A phenylalanine on a loop of glucose 1-dehydrogenase marks the site studied here, which also takes in a glycine-rich loop and a helical stretch bearing greasy side chains. The binder is a minibinder of three helices. All structures and binding outcomes below are computed rather than measured.

Target sequence: MNRLDGKVALITGGNSGIGLATARVFVQHGAKVAITGRREKALDEAMKLIGGNAISILADASKISDNKKAIEQTVEAFGNIDILFLNAGIAKFVPISSISEEHFDEHFNTNVKGPFFTIKEALPYMNNGSTIITNTSVAGRKGYVGTSVYAASKAALRSLSRVLANELAEKNIRTMSIAPGPVTTDIFSKMKLSNEEFDIMERQFINQVPLGRFGSCDEIAETVLFMASDAASYINGIELNVDGGMSQI

Starting binder sequence: HKTPEEKRPEALRIFQMVLMIALERNVFGQMSDDEYETLREMLRFYIAGDFDGFDAAFARLQRLWRNSQ

In silico complex, binder last:
């Protein structure tokens, strides 16, 4: 079923992980998709996996000029933007005693300022009925040791998303956040774990997740698809936890 | 000086925190080969009950994360 037929989407950080999975699902459902990323080789590989109806744009999410160019190139290729998925971000964790101003600024520039000004620059090109989805994190609600600046940036992004949901409602633009829990499929292959080591890690270390397992990038992407579709037309201003029950219970 | 059984609960909490961080970093494509290797070492030290090795690996990971700033 083509739930996004004819829709134009811009996905930041779309060359890997949740961004790539979302780009693939969107194209499978009839969307035209622009993805951004910082590394040309990674974007080229992602484009092979996405297939047709997509373009890639070299852009650093922390640089407002790059974000503006990404919007312009998306509009030039596909027309006005129906879906904006602000997924690009960084995560660096250091004890509070070791945090530098540069660490603080990097996180806020990439995770907060970048998304905010990308939304601002996109607004003239966003149709009535458009959606904005930001990728936050369970870390924006839970006090994990070592996450202070990252967690603050994700909480700030959640707050901005709620304000914009109210302000942009007059344009019939829905603004929402998605807060993933522990998600990945390739980290464990990259760690080169034996099956026994993986079982120990999953059973002993994922006990904070009521569903008792990691989520997949595809599970997050399917939720973003729903949030971006007309099926979610009365959903606005929320942060939706997709975390196996981790943050709510 | 704590015994291994006294250190294990804290090592588990540390690794759970580190794993959550690594999963987030991996979603953003930010993990390096050195980070993957160090995580593997932390897990293996934890399984073996070698908490001095675990602590050393954790310190290495923290340095990797500071240097990536």
């Amino acid at each position: 079923m083509n739930r996004l037929d004819g829709k134009v989407a811009l996905i930041t950080g779309g060359n890997s992980g949740i961004g790539l999975a979302t780009a693939r699902v969107f194209v499978q459902h009839g969307a035209k998709v622009a993805i951004t990323g910082r590394r040309e080789k990674a974007l080229d590989e992602a484009m092979k996996l996405i297939g047709g109806n997509a373009i890639s744009i070299l852009a650093d999410a922390s640089k407002i000029s790059d974000n503006k160019k990404a919007i312009e190139q998306t509009v030039e290729a596909f027309g006005n933007i129906d879906i904006l998925f602000l997924n690009a971000g960084i995560a660096k964790f250091v004890p509070i005693s070791s945090i530098s101003e540069e660490h603080f600024d990097e996180h806020f520039n990439t995770n907060v300022k970048g998304p905010f000004f990308t939304i601002k620059e996109a607004l003239p090109y966003m149709n009535n009925g458009s959606t904005i989805i930001t990728n936050t994190s369970v870390a924006g609600r839970k006090g994990y040791v070592g996450t202070s600046v990252y967690a603050a940036s994700k909480a700030a992004l959640r707050s901005l998303s709620r304000v914009l949901a109210n302000e942009l409602a007059e344009k019939n633009i829905r603004t929402m956040s998605i807060a993933p829990g522990p998600v990945t499929t390739d980290i464990f292959s990259k760690m080169k774990l034996s099956n026994e080591e993986f079982d120990i890690m999953e059973r002993q270390f994922i006990n904070q997740v009521p569903l008792g397992r990691f989520g997949s990038c595809d599970e997050i992407a399917e939720t973003v698809l729903f949030m971006a579709s007309d099926a979610a037309s009365y959903i606005n201003g929320i942060e939706l936890n997709v975390d196996g029950g981790m943050s709510q219970i | 000086h704590k015994t291994p059984e006294e250190k294990r609960p804290e090592a588990l909490r540390i690794f759970q925190m580190v794993l959550m961080i690594a999963l987030e970093r991996n979603v953003f494509g930010q993990m390096s080969d050195d980070e993957y290797e160090t995580l593997r070492e932390m897990l293996r030290f934890y399984i073996a009950g070698d908490f001095d090795g675990f602590d050393a690996a954790f310190a290495r990971l923290q340095r990797l994360w500071r240097n990536s700033q």

## Position 27

The first candidate makes the substitution Val27→Glu in the binder's first helix, where valine rests against target Ile18. Can you tell whether it is predicted to lose or gain affinity relative to the starting design? It does neither, so the start remains the running best.

Glutamate adds contact with target Gly17 and a hydrogen bond to the Ile18 backbone. Contacts lost elsewhere, with target Phe205 and Asn207, may offset this.

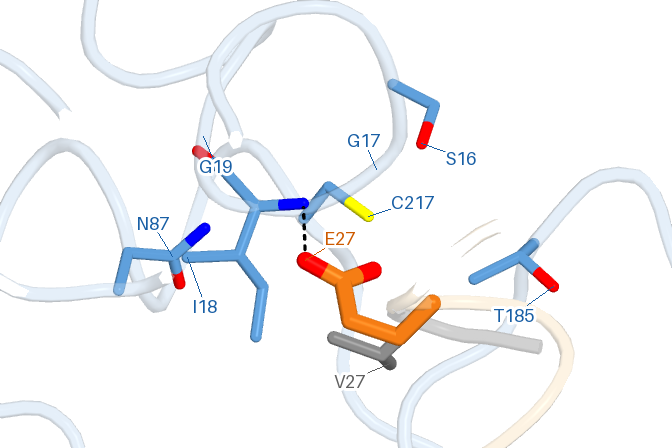
Val27→Glu near target Gly17 and Ile18, with the old side chain gray, the new one orange and target residues blue. Throughout, dashed lines are the polar contacts of just the one model drawn; a bond that most other predictions lack is treated as absent in the text.

## Positions 27 and 28

Val27→Glu/Phe28→Lys also replaces a ring lying against target Gly89, Ile90, Ala91 and Tyr150. Does this make the predicted association less stable? No, it becomes more stable, and both substitutions are carried forward.

Both residues hydrogen-bond through their backbones to target Ser16, and Lys28 reaches the backbone of target Asn87. Since Glu27 alone changed little, lysine seems to make the difference, probably because exposed backbone suits a flexible hydrogen-bond donor.

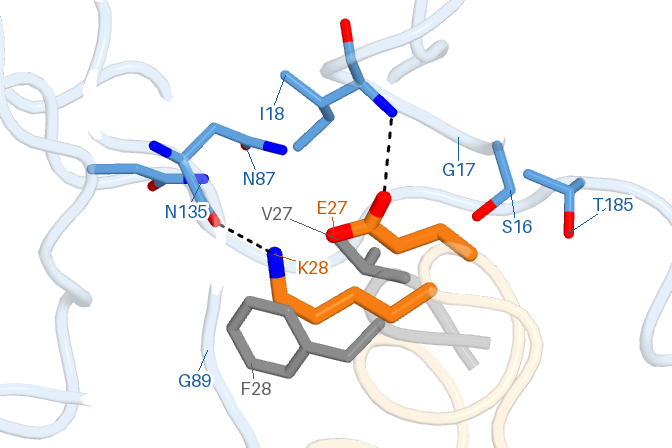
Val27→Glu/Phe28→Lys beside target Ser16, Gly17 and Asn87.

## Position 69

Gln69→Met changes the binder's last residue, which only grazes target Arg38 and Glu106. Would this be a step backward in predicted binding? No, more like standing still, and glutamine stays.

Methionine also brushes target Lys92, but these charged neighbors seem to offer it little to grip.

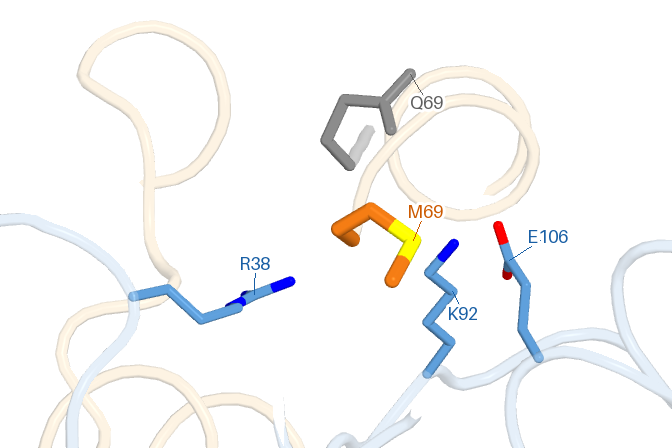
Gln69→Met with target Arg38, Lys92 and Glu106.

## Positions 40 and 47

Arg40→Leu/Ile47→Phe alters the second helix. Arginine hydrogen-bonds to the target's Met191 backbone and touches Leu193, while isoleucine meets target Glu197 and Ile200. Does predicted affinity fall or rise? Neither, and the pair is dropped.

Leu40 trades the hydrogen bond for packing on Met191. Phe47 reaches target Met201, but binder Phe15 and Leu19 lose it, suggesting that contact is merely redistributed.

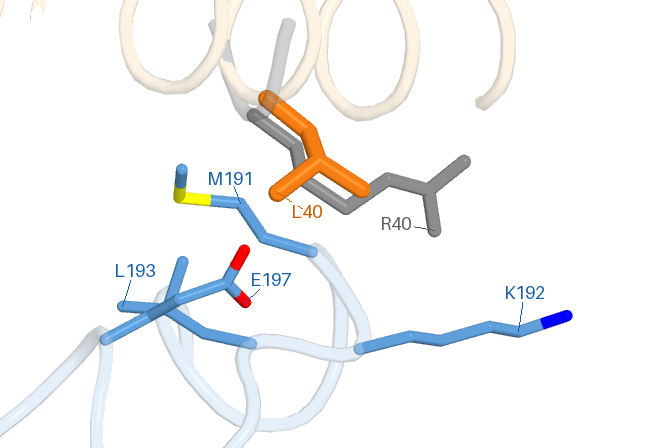
Arg40→Leu beside target Met191, Lys192 and Leu193.

## Position 62

Gln62→Ile replaces a third-helix residue that leans on target Pro95. Is the modelled complex less stable for it? No, it is more stable, and this becomes the running best.

Isoleucine touches target Phe93 as well as Pro95. A branched hydrocarbon plausibly suits those two rings better than a polar amide does.

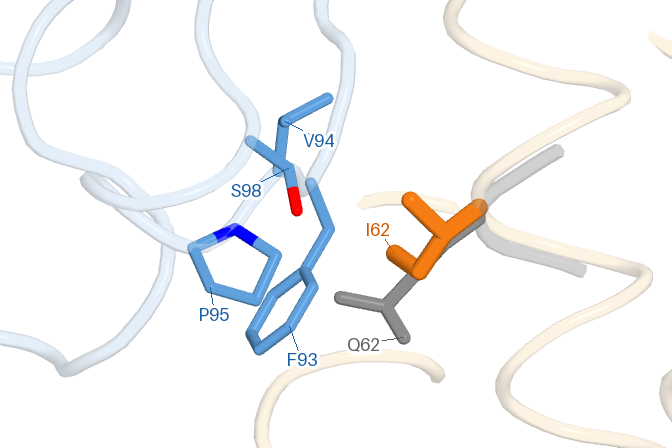
Gln62→Ile near target Phe93 and Pro95.

## Position 39

Leu39→Asn changes a second-helix residue nestled against target Met191. Would it set the binder back? Yes, predicted binding worsens greatly, so leucine stays.

Asparagine still touches Met191, but binder Met17 and Met20 lose target Tyr144, and binder Val18 loses target Phe93. An amide in a greasy spot is probably costly, and it may unsettle how the binder's helices sit together.

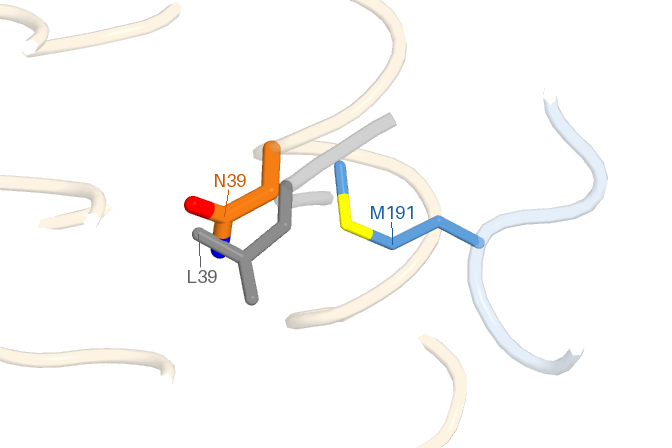
Leu39→Asn next to target Met191.

## Positions 17 and 65

In Met17→Gly/Trp65→Phe, the outgoing methionine touches target Phe93, Tyr144 and Val145, and the tryptophan touches target Lys92 and Phe93. Would you expect affinity to be lost or gained? The prediction is a gain, and both substitutions are kept.

Gly17 only skims the target, while Phe65 stays against Phe93 and hydrogen-bonds through its backbone to Lys92. Less bulk may ease the fit around Phe93, though neither substitution can be credited alone.

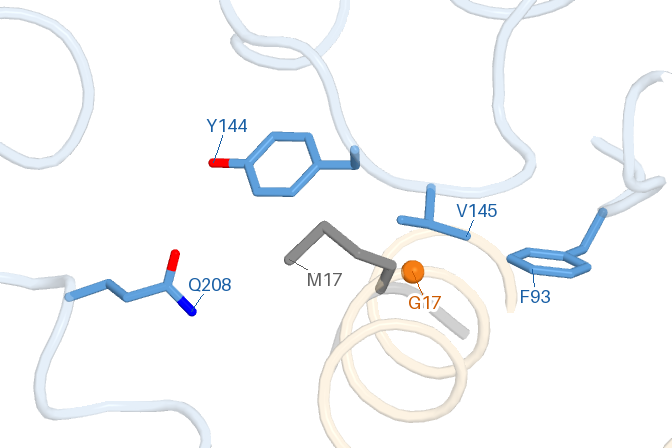
Met17→Gly near target Phe93, Tyr144 and Val145.

## Position 66

Arg66→Glu reverses a third-helix charge that makes only glancing contact with target Lys92 and Ser98. Does it destabilize the predicted association? No, stability is about the same, and arginine remains.

Glutamate is similarly distant, additionally brushing target Val94, so charge here appears to matter little.

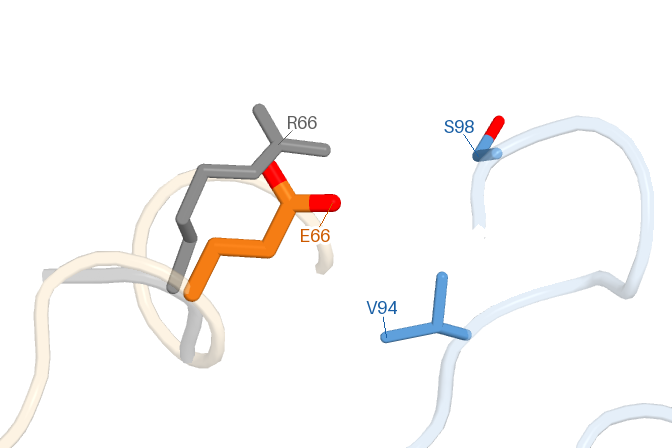
Arg66→Glu with target Val94 and Ser98.

## Position 19

Leu19→Phe enlarges a first-helix residue that sits against target Met201 and Phe205. Is this a step backward? No, predicted binding holds level, and leucine is retained.

The ring also reaches target Ile187, Phe188 and Phe214, while binder Gly29 loses a hydrogen bond to target Arg39. There is apparently room here, but filling it brings no net benefit.

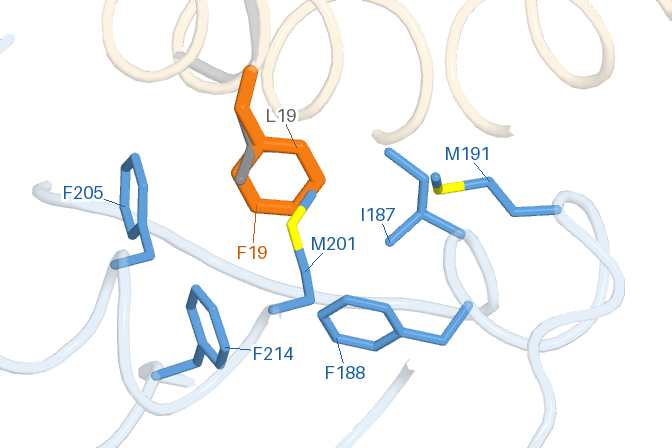
Leu19→Phe among target Ile187, Phe188, Met201, Phe205 and Phe214.

## Positions 66 and 69

Arg66→Glu/Gln69→Arg pairs the charge reversal near target Lys92 with a change at the tip, where glutamine grazes target Arg38. Does the candidate lose or gain predicted affinity? Neither, so the running best stands.

Both new residues stay at the fringe, probably too loosely engaged to matter, and binder Gly29 again loses its bond to target Arg39.

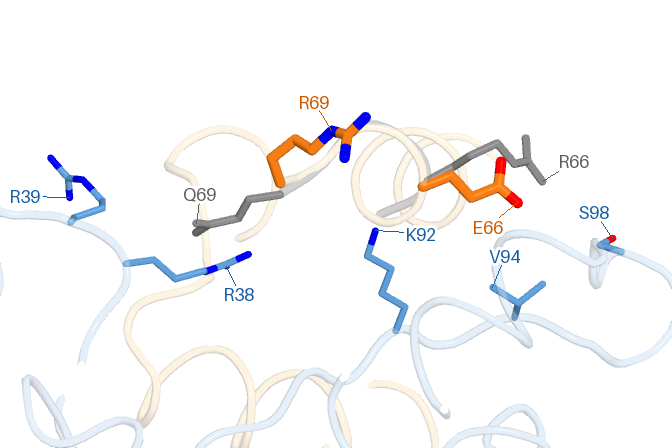
Arg66→Glu/Gln69→Arg near target Arg38, Lys92 and Val94.

## Position 69 again

Gln69→Arg now comes alone, replacing the glutamine that skims target Arg38. Is the computed association less stable? No, it is much the same, and the substitution is left out.

Arg69 hydrogen-bonds to Arg38, but through its backbone, which needs no particular side chain.

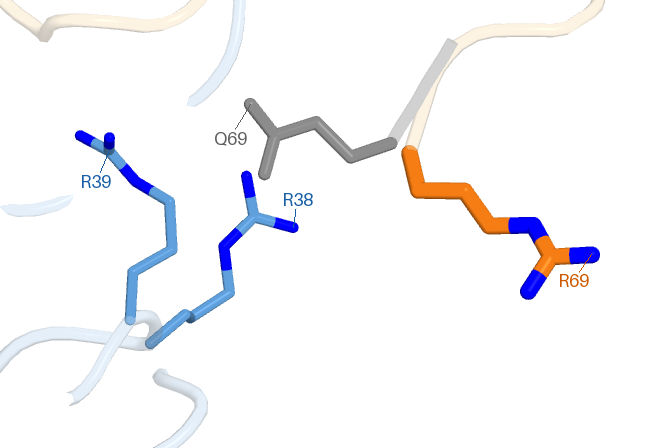
Gln69→Arg beside target Arg38 and Arg39.

## Position 13

Arg13→Gln removes a first-helix charge in faint contact with target Val145. Would predicted binding take a step back? No, it stays put, and arginine is kept.

Glutamine is just as peripheral, and binder Met20 loses contact with target Met246 at no apparent cost.

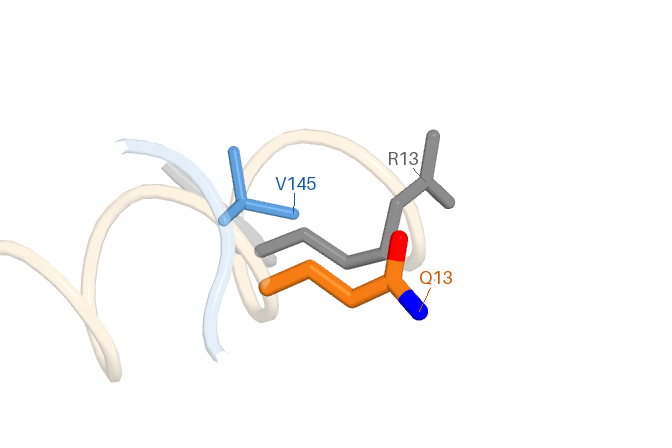
Arg13→Gln near target Val145.

## Position 58

Phe58→Leu shrinks a third-helix residue that touches target Phe93 and Pro95. Can you tell whether predicted affinity is lost or gained? It is gained, making this the running best.

Leucine keeps only Phe93, so the contacts do not explain the result. A smaller side chain may simply fit more comfortably alongside binder Ile62.

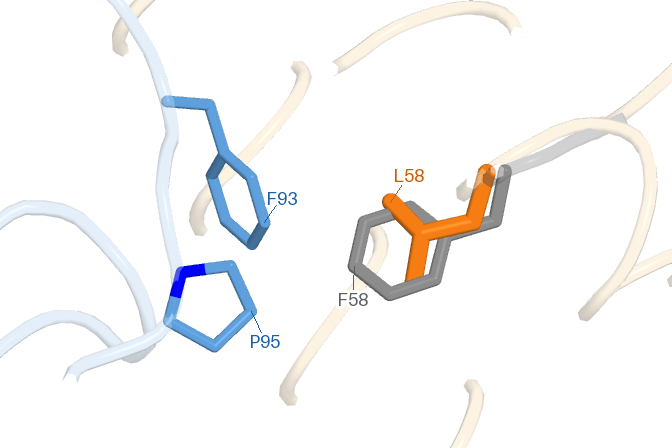
Phe58→Leu with target Phe93 and Pro95.

## Position 18

Val18→Ile adds a carbon to a first-helix residue resting on target Phe93. Does that loosen the modelled association? No, stability hardly changes, and valine stays.

Isoleucine meets the same ring, which either branched side chain seems to cover adequately.

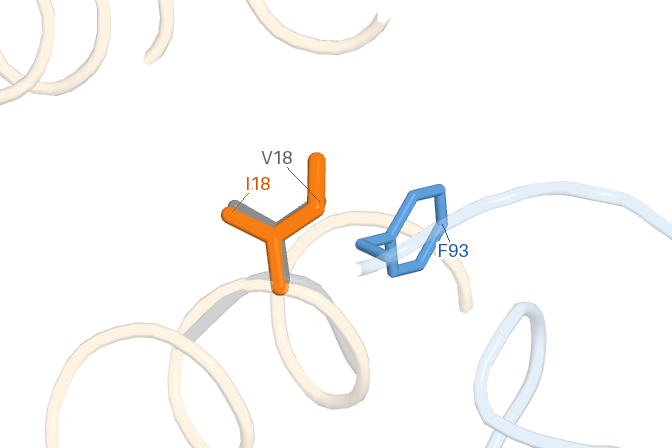
Val18→Ile against target Phe93.

## Positions 15 and 23

Phe15→Leu/Leu23→Tyr alters the first helix, where phenylalanine lies against target Met201 and Phe205, and leucine against target Pro182 and Ile187. Would this be a step backward? No, the prediction is a standstill, and neither is adopted.

Leu15 has no steady hold on the target, while Tyr23 adds target Phe188, Phe205 and Phe214. One change may compensate for the other.

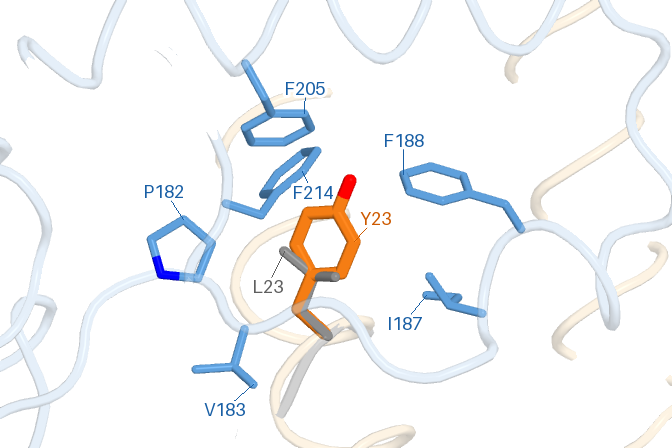
Leu23→Tyr among target Pro182, Ile187, Phe188, Phe205 and Phe214.

## Positions 15 and 23 again

Phe15→Tyr/Leu23→Thr replaces the same residues, which face target Met201 and Phe205, and target Pro182 and Ile187, respectively. Does predicted affinity go down or up? It drops sharply, and the pair is discarded.

No reliable binding pose emerges, so there are no contacts to read. Threonine may underfill the hollow that leucine and tyrosine occupy, or the hydroxyl of Tyr15 may be poorly accommodated; the two cannot be separated.

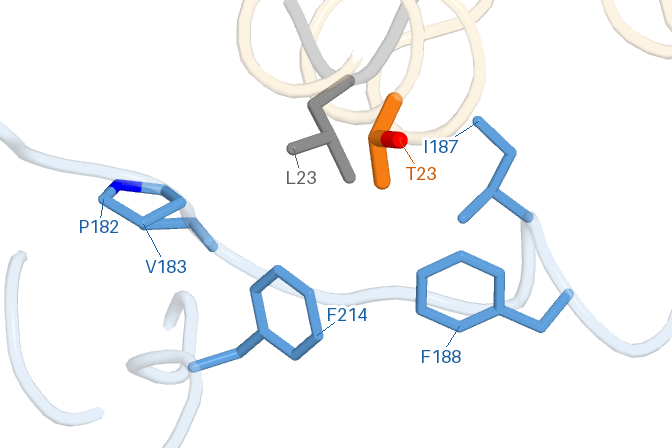
Leu23→Thr, with the variant laid onto the earlier design's pose, near target Pro182, Ile187 and Phe188.

## Positions 26 and 36

Asn26→Ser/Tyr36→Phe changes two residues that touch target Ile187. Asparagine also hydrogen-bonds to target Thr185 and Asp186, and tyrosine meets target Lys190 and Met191. Is the predicted association less stable? No, it is comparable, and the running best is unchanged.

Serine keeps both hydrogen bonds, and Phe36 holds Ile187 and Lys190 while losing Met191. The essential chemistry seems preserved.

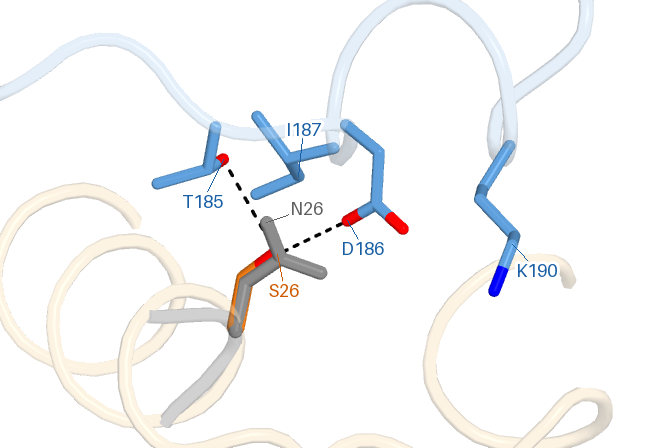
Asn26→Ser beside target Thr185, Asp186 and Ile187.

## Position 27 again

Glu27→Ala trims a residue that hydrogen-bonds to target Ser16, Gly17 and Ile18. Would this set predicted binding back? No, it stands still, and glutamate remains.

Alanine touches target Ile18 and bonds to it backbone to backbone. As the first candidate also suggested, the glutamate side chain seems dispensable.

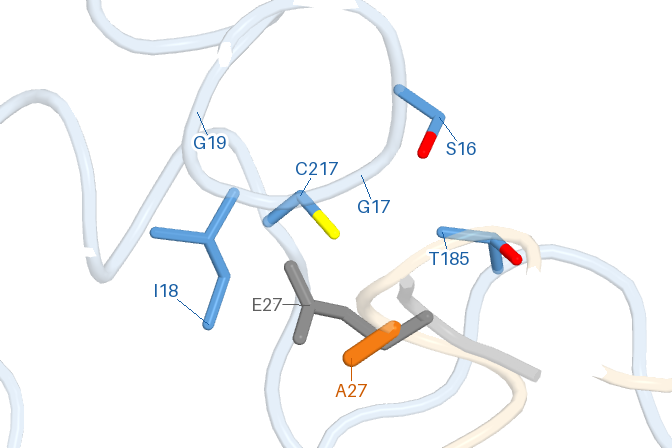
Glu27→Ala near target Ser16, Gly17 and Ile18.

## What this target wants

The best design is the one completed by Phe58→Leu. It carries Met17→Gly/Val27→Glu/Phe28→Lys/Phe58→Leu/Gln62→Ile/Trp65→Phe and is predicted to bind far better than the start, with a confidently modelled interface.

Final binder sequence: HKTPEEKRPEALRIFQGVLMIALERNEKGQMSDDEYETLREMLRFYIAGDFDGFDAALARLIRLFRNSQ

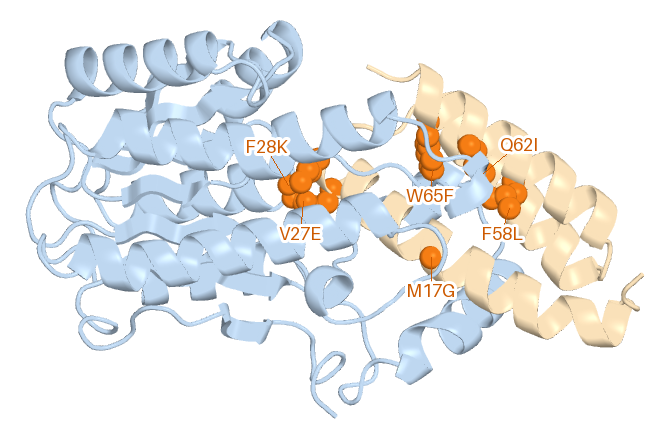
The whole final complex, with the target pale blue, the binder pale orange and side chains that differ from the start as orange spheres.

Around target Phe93 and Pro95, the predictions favor hydrophobic side chains of moderate size, supplied by binder Val18, Ile21, Leu58, Ile62 and Phe65. Near target Ser16 and Asn87, they favor lysine over phenylalanine at binder position 28, while position 27 is permissive. Target Thr185 and Asp186 accept a small hydrogen-bonding residue at binder position 26.

The greasy surface of target Ile187, Met191, Met201 and Phe205 is covered by binder Phe15, Leu19, Leu23, Tyr36, Leu39 and Leu43, with binder Arg44 forming a salt bridge to target Glu197 at its edge. Larger rings here, like changes at the peripheral binder positions 13, 66 and 69, bring no predicted gain. Above all, the predictions favor keeping this face hydrophobic and well filled, avoiding asparagine at binder position 39 and the combination of tyrosine at 15 with threonine at 23.